# Substitutions in a minibinder for a MarR family protein

The target is a MarR family protein from Paraoerskovia marina.

Target sequence: MTPSDPVRRRLAAISSTTLTMQQLRVLAILHAHGPQRATELANRLQVSAATTSGILDRLEAGGYLERRQHELDGRARAITLTPHGRASILAVVD

Starting binder sequence: PSEADLAPDQRLLLRFFRSQARASREAVREILREDAGPEGLREVRRIRRQFRRLRRRFERYFRDFL

Folding the sequences together gives this model.
């Protein structure tokens, strides 16, 4: 079956919902609050550092976020949304 | 508690869920309009299953919080 273009776009948006609830929470936090460190995310999610690392690894592998090396200001790595990550949590329409 | 009491990231999640619900309904409607044969019905069942899984995750999250 070959759906029309608008249906294909809707199906693509629905497909992005295969993310777990914790993965969706990470994307929403990054969008709403800006760049975060892994420890800040672990605290907001109320999960262990190990669990947080696993969530971040999967999201980074999927292209939803990236870890950036920042200047020496006490934040070694900031986690930020990619354009793909932002589009996914905003459920980009159109 | 009301939606206004949610944190900004939680409000975003609720908006995301509502958008997915609309997209799921519209996709089902379009498929049934274009082809209600066995292949089309298979796709409708797939979409409904995916949305039911998403709904359960959101209900658990917001119920436990709300």
């Amino acid at each position: 079956m070959t759906p029309s273009d608008p249906v294909r776009r809707r199906l693509a948006a629905i497909s992005s919902t295969t993310l777990t609830m914790q993965q969706l929470r990470v994307l929403a936090i990054l969008h709403a609050h800006g760049p975060q460190r892994a420890t800040e995310l672990a605290n907001r999610l109320q999960v262990s550092a190990a669990t947080t690392s696993g969530i971040l690894d999967r999201l980074e592998a999927g292209g939803y976020l990236e870890r950036r090396q920042h200047e020496l200001d006490g934040r070694a790595r900031a986690i930020t949304l990619t354009p793909h990550g932002r589009a996914s949590i905003l459920a980009v329409v159109d | 508690p009301s939606e206004a009491d949610l944190a900004p990231d939680q409000r975003l999640l609720l908006r995301f869920f509502r958008s997915q619900a609309r997209a799921s309904r519209e996709a089902v409607r379009e498929i049934l309009r274009e082809d209600a044969g066995p292949e089309g019905l298979r796709e409708v069942r797939r979409i409904r299953r995916q949305f039911r899984r998403l709904r359960r995750r959101f209900e658990r999250y917001f119920r436990d919080f709300l």

All structures and changes in binding described here are computed predictions, and none has been checked by experiment.

## Contacts along the two binder helices

The starting binder is the reference until a variant improves on it. Its Asp9 lies against target Ala28 and Ile29 and hydrogen-bonds to His33, while its Ile47 touches target Leu11. Would D9P with I47M likely compromise the binder's hold?

Result: Yes, likely by a wide margin. The variant cannot be placed reliably on the target. Proline cannot make aspartate's side-chain hydrogen bond and may distort the first helix, though I47M could share the blame.

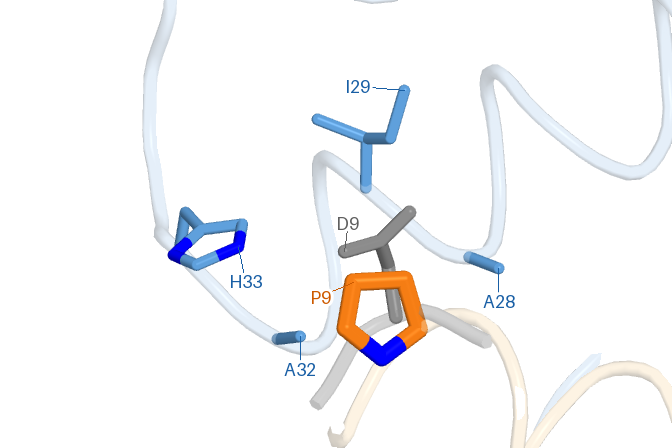
D9P beside target Ala28, Ile29 and His33, with the old side chain gray, the new one orange and target residues blue. Throughout, dashed lines are the polar contacts of just the one model drawn; the discussion ignores those that don't recur across predictions.

Binder Glu39 hydrogen-bonds to the backbone of target Met1, while binder Glu43 has no lasting contact. If E39Q and E43K were the only differences from the reference, would predicted binding remain the same?

Result: No, it is predicted to decrease. Neither new residue holds the target, and binder Glu34 loses its bond to target Ser4. These losses may outweigh a new salt bridge between binder Glu30 and target Arg10.

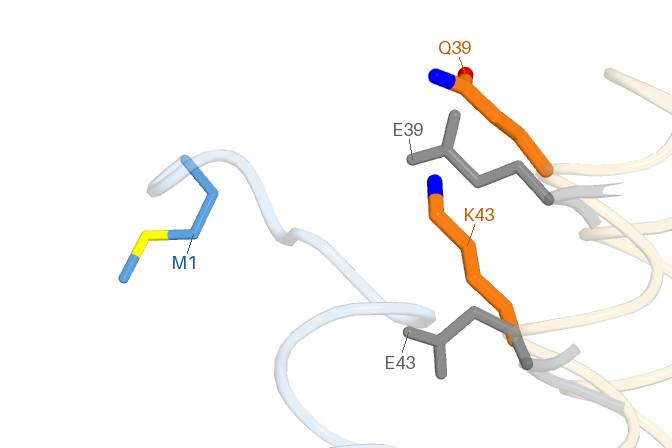
E39Q and E43K, shown with target Met1.

On the binder's second helix, Leu54 rests on target Thr17, and Phe58 on target Met21 and Leu24. What is your verdict on L54M with F58Y: tighter, looser or the same predicted binding?

Result: Much looser, as modelled, with no dependable bound arrangement. A hydroxyl may be unwelcome among these nonpolar side chains, but its effect cannot be separated from that of L54M.

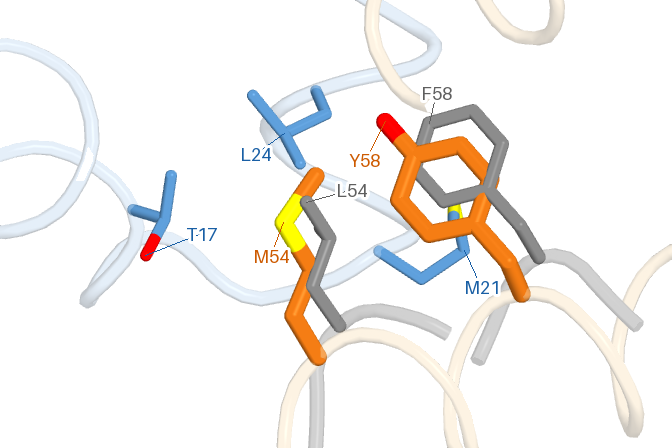
L54M and F58Y near target Thr17, Met21 and Leu24.

Binder Glu30 touches target Val7. Would you expect E30R to help the binder engage the target?

Result: No, it is expected to hinder engagement greatly. Arg30 still touches Val7, but hydrogen bonds from binder Glu34 to target Ser4 and from binder Arg57 to target Thr17 disappear. A positive charge probably sits poorly near target Arg8 and Arg10.

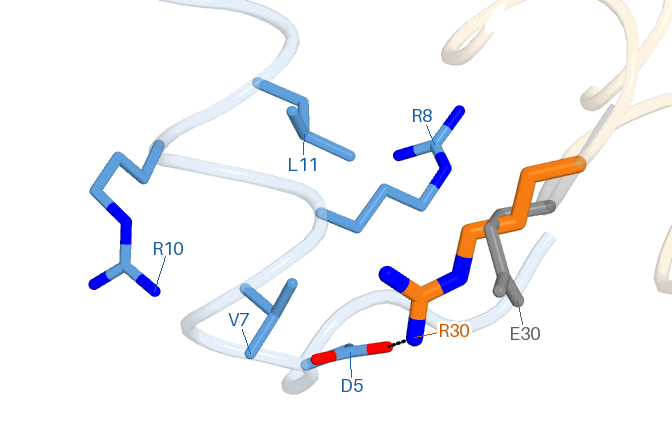
E30R with target Val7, Arg8 and Arg10.

Binder Phe16 nestles against target Leu24, Ile89 and Ala91, while its neighbour Arg15 makes no consistent contact. Would R15M with F16Q disrupt modelled binding?

Result: Yes, severe disruption is predicted, and the binder's position becomes uncertain. Replacing an aromatic ring with a polar amide in a hydrophobic patch is a plausible cause, although R15M may contribute.

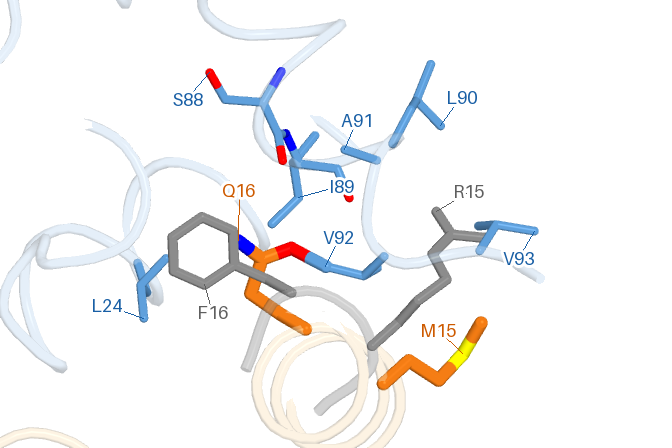
R15M and F16Q near target Leu24, Ile89 and Ala91.

## Around the target's N-terminal helix

Binder Gln50 lies against target Ile14. Would Q50N likely compromise the binder's hold?

Result: Unlikely; the hold is predicted to tighten, and this variant becomes the reference. Asn50 keeps the amide on a side chain one carbon shorter and only grazes target Thr17 and Thr18. These faint contacts do not explain the gain.

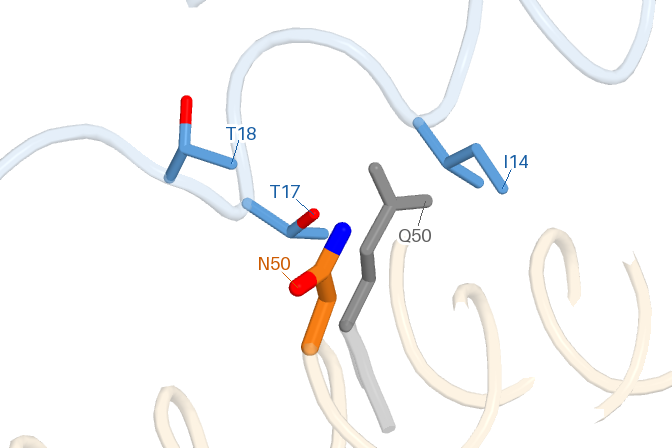
Q50N beside target Ile14, Thr17 and Thr18.

In the new reference, binder Ser19 brushes target Ala91, and binder Gln20 touches target Thr17 and hydrogen-bonds to the Ala13 backbone. If S19A and Q20L were the only changes, would predicted binding stay the same?

Result: No, computed binding falls sharply. Ala19 grazes target Val93, and Leu20 meets target Ile14 with no hydrogen bond. Binder Leu13, Phe16 and Arg57 lose contact with target Met21, Leu24 and Thr20, respectively. The glutamine's bond may help seat the binder, though neither substitution is tested alone.

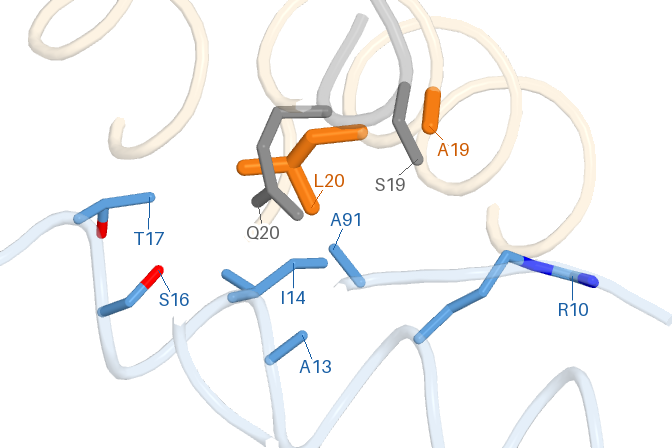
S19A and Q20L with target Ala13, Ile14, Thr17 and Ala91.

Binder Glu30 rests on target Val7, and binder Glu34 hydrogen-bonds to target Ser4. What is your verdict on E30W with E34V: tighter, looser or unchanged in the prediction?

Result: Far looser binding is predicted. Neither replacement stays in touch with the target. This stretch, which carries several target arginines, seems to suit acidic partners better than hydrophobic ones.

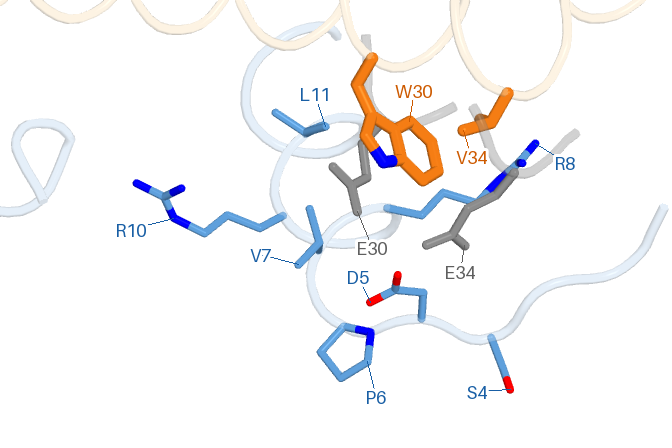
E30W and E34V near target Ser4, Val7 and Arg10.

Binder Ile47 sits against target Leu11 and Ile14. Would you expect I47N to help engagement?

Result: No, it is expected to hinder engagement considerably. Asn47 hydrogen-bonds to target Ser15 but gives up the nonpolar contacts. Elsewhere, binder Gln20 reaches target Ile14 and binder Arg57 leaves target Thr20. The new bond apparently cannot repay the lost hydrophobic packing.

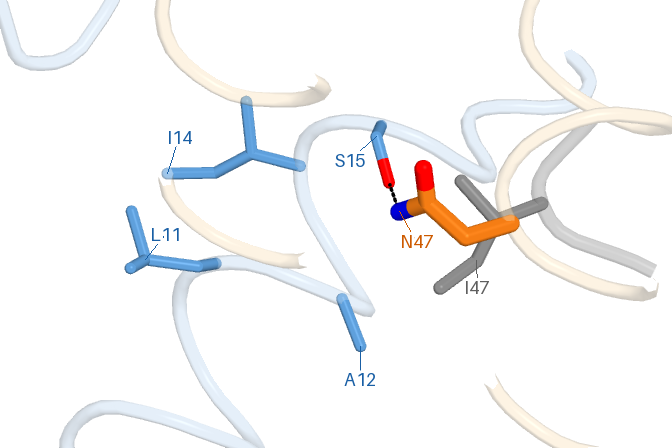
I47N beside target Leu11, Ile14 and Ser15.

Binder Ala23 only skims target Ala13 and Ile14, while binder Glu26 lies against target Arg10. Would A23L with E26R disrupt modelled binding?

Result: No, the pair enhances predicted binding, and both substitutions join Q50N in the reference. Leu23 reaches target Ala91, while Arg26 has no persistent partner. The larger hydrophobic side chain may fill spare room, but the gain cannot be assigned to either change alone.

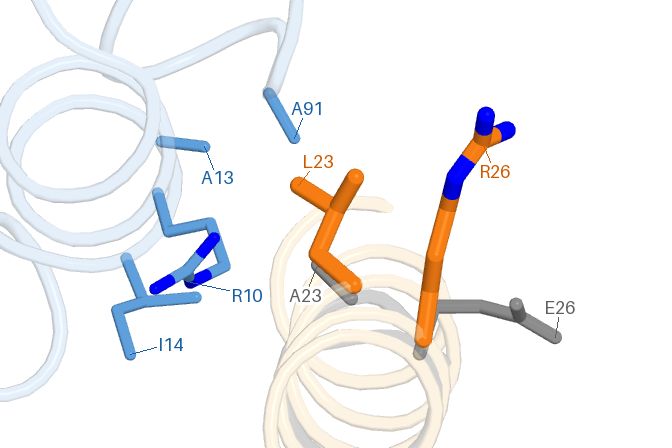
A23L and E26R with target Arg10, Ala13, Ile14 and Ala91.

## The target's central helix and its surroundings

Binder Asp9 touches target Ala28 and Ile29 and hydrogen-bonds to His33. Binder Arg57 bonds to the target backbone at Thr17 and Leu19. Would D9N with R57Q likely compromise the hold?

Result: Yes, the modelled hold weakens greatly. Asn9 keeps the packing without the His33 bond, and Gln57 instead touches target Met21 and bonds to its backbone. The binder shifts, separating its Leu13, Phe16 and Gln20 from target Met21, Ser16 and Thr17, respectively. The original hydrogen bonds may together keep the helices aligned.

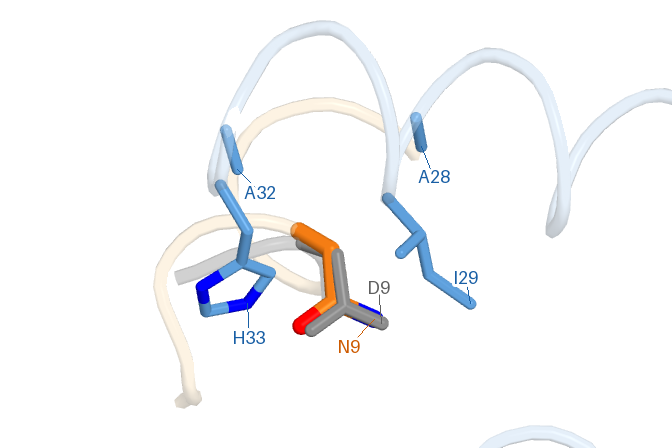
D9N near target Ala28, Ile29 and His33.

Binder Leu23 contacts target Ala91, and binder Arg57 holds the backbone of target Thr17 and Leu19. If L23W and R57Y were the only differences from the reference, would predicted binding remain the same?

Result: No, it is predicted to drop steeply, and no trustworthy complex emerges. Either ring might crowd its site, and tyrosine cannot reproduce arginine's array of hydrogen-bond donors.

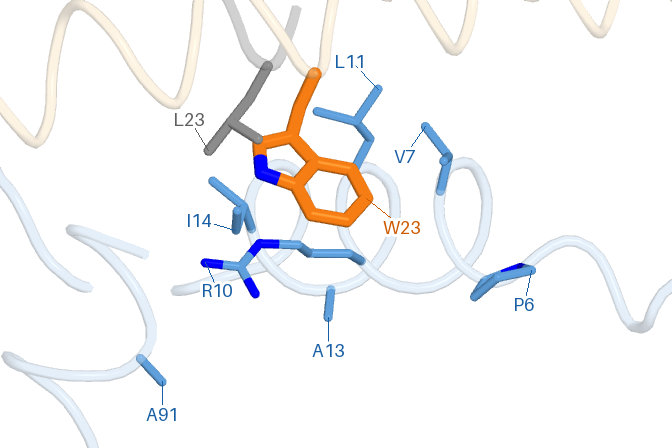
L23W with target Arg10, Ala13, Ile14 and Ala91.

Binder Arg15 has no regular partner on the target, while binder Phe58 lies on target Met21 and Leu24. How do you judge R15M with F58W: tighter, looser or the same predicted binding?

Result: Much looser, by computation, with no clear placement for the binder. Tryptophan may be too large here, which would fit the earlier loss involving tyrosine. However, both variants containing R15M also fare badly, so the cause remains open.

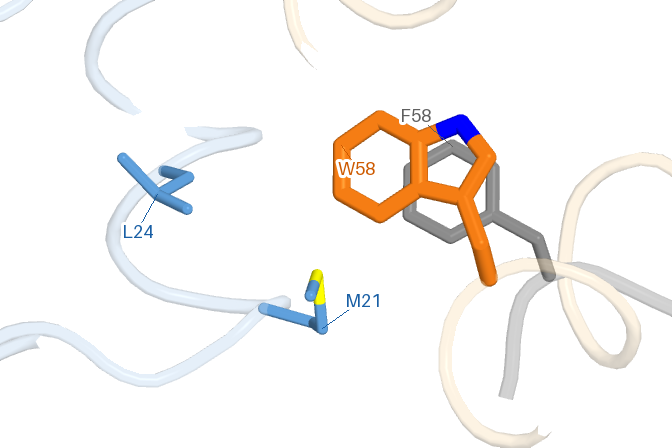
F58W beside target Met21 and Leu24.

Binder Tyr61 rests on target Met21 and Arg25 and hydrogen-bonds to the latter, while binder Glu59 makes no lasting contact. Would you expect E59R with Y61F to help engagement?

Result: No, the pair is expected to hinder it. Phe61 keeps the packing but loses the bond, and Arg59 finds no partner. Binder Leu23 and Ile31 gain contacts with target Ile14 and Val7, respectively. The missing hydroxyl may outweigh these, although the charge reversal could also matter.

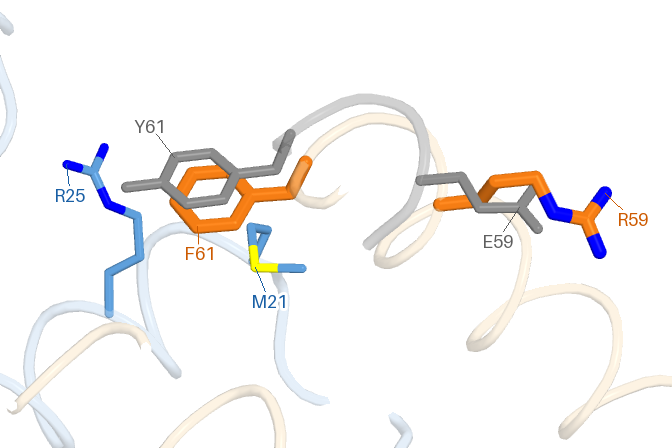
E59R and Y61F, shown with target Met21 and Arg25.

The reference therefore keeps Tyr61 against target Met21 and Arg25. Would Y61L alone disrupt modelled binding?

Result: Yes, predicted binding is badly disrupted, and the variant has no reliable bound position. Leucine lacks both the hydroxyl and the flat ring, which suggests that hydrophobic character alone is not enough here.

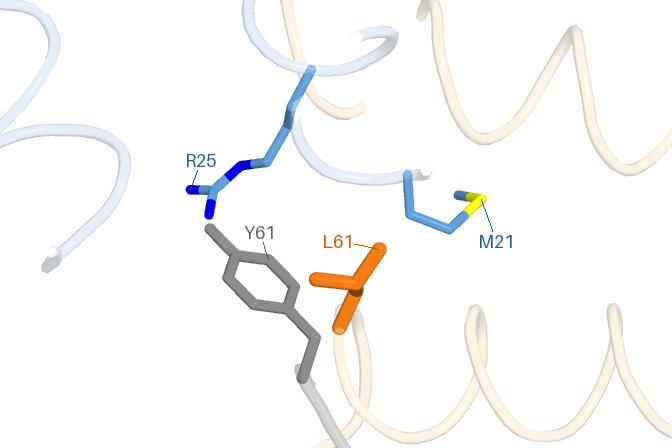
Y61L near target Met21 and Arg25.

## Where the target's C-terminal segment meets the binder

Binder Leu12 touches target Ala28, His31 and Ile89. A turn away, binder Asp9 meets target Ala28 and Ile29 and bonds to His33. Would D9T with L12F likely compromise the hold?

Result: Yes, a far weaker hold is predicted. Thr9 retains the packing but not the bond, and Phe12 trades target Ile89 for Val93. Binder Phe16 and Ser19 pick up target Val92, while Phe16 leaves target Ile89 and binder Leu23 leaves target Ala91. The lost bond, the bulkier ring or both may unsettle the first helix.

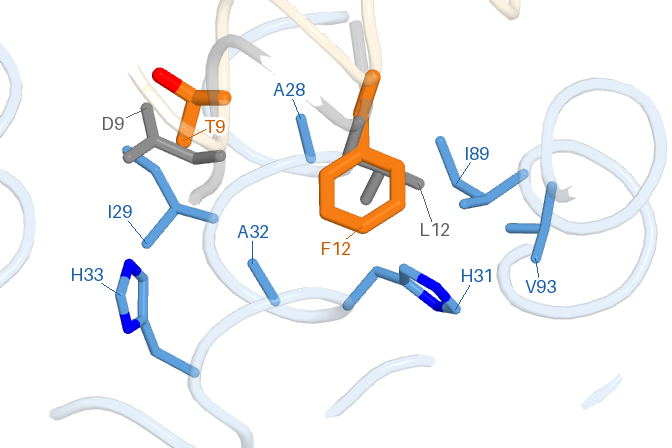
D9T and L12F with target Ala28, His31, His33, Ile89 and Val93.

Binder Phe16 lies against target Ser16, Leu24 and Ile89, while binder Glu59 has no stable contact. If F16Y and E59R were the only differences from the reference, would predicted binding remain the same?

Result: No, it is predicted to increase, and both substitutions are kept. Tyr16 touches target Leu24, Ser88 and Ile89 and hydrogen-bonds to both the side chain and the backbone of target Ser16. Arg59 remains unengaged, and binder Glu30 gains contact with target Arg10. Adding a well-partnered hydroxyl while keeping the ring is the likely benefit, though F16Y is never tested alone.

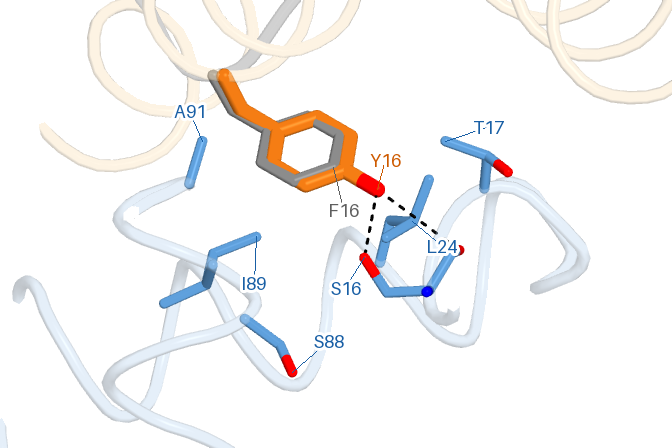
F16Y beside target Ser16, Leu24, Ser88 and Ile89.

## The whole interface

The best design carries F16Y, A23L, E26R, Q50N and E59R. It is predicted to bind far better than the starting binder, and its interface is modelled with confidence.

Final binder sequence: PSEADLAPDQRLLLRYFRSQARLSRRAVREILREDAGPEGLREVRRIRRNFRRLRRRFRRYFRDFL

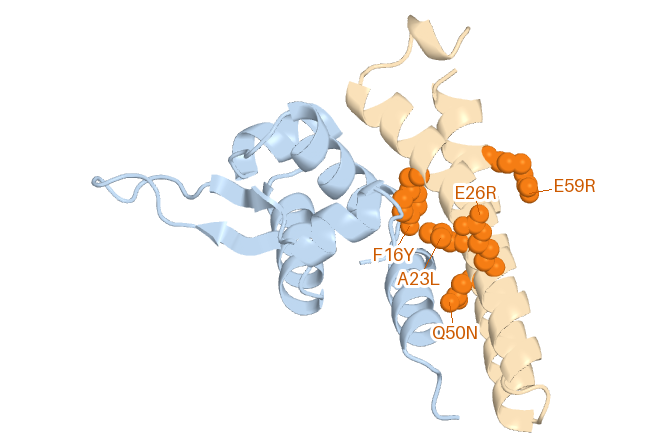
The final complex, with the target pale blue, the binder pale orange and side chains that differ from the start as orange spheres.

The predictions favor a closely fitted hydrophobic core. Binder Leu12, Leu13 and Phe58 cover the target's central helix, Leu54 meets target Thr17, and Leu23 reaches target Ala91. Binder position 47 prefers nonpolar isoleucine to asparagine beside target Ile14. Tyrosine suits binder positions 16 and 61, where it combines ring packing with hydrogen bonds to target Ser16 and Arg25, respectively.

Around this core, they favor specific polar partners: binder Asp9 for target His33, Gln20 and Arg57 for the target backbone, and acidic Glu30, Glu34 and Glu39 for target Arg10, Ser4 and Met1. Asparagine is preferred to glutamine at binder position 50, for no evident reason.

The predictions argue most directly against arginine at binder position 30, asparagine at 47 and leucine at 61. Paired substitutions also suggest avoiding larger rings at 58, extra bulk at 12, loss of the ring at 16, and replacements that give up the hydrogen bonds of Asp9, Gln20 or Arg57.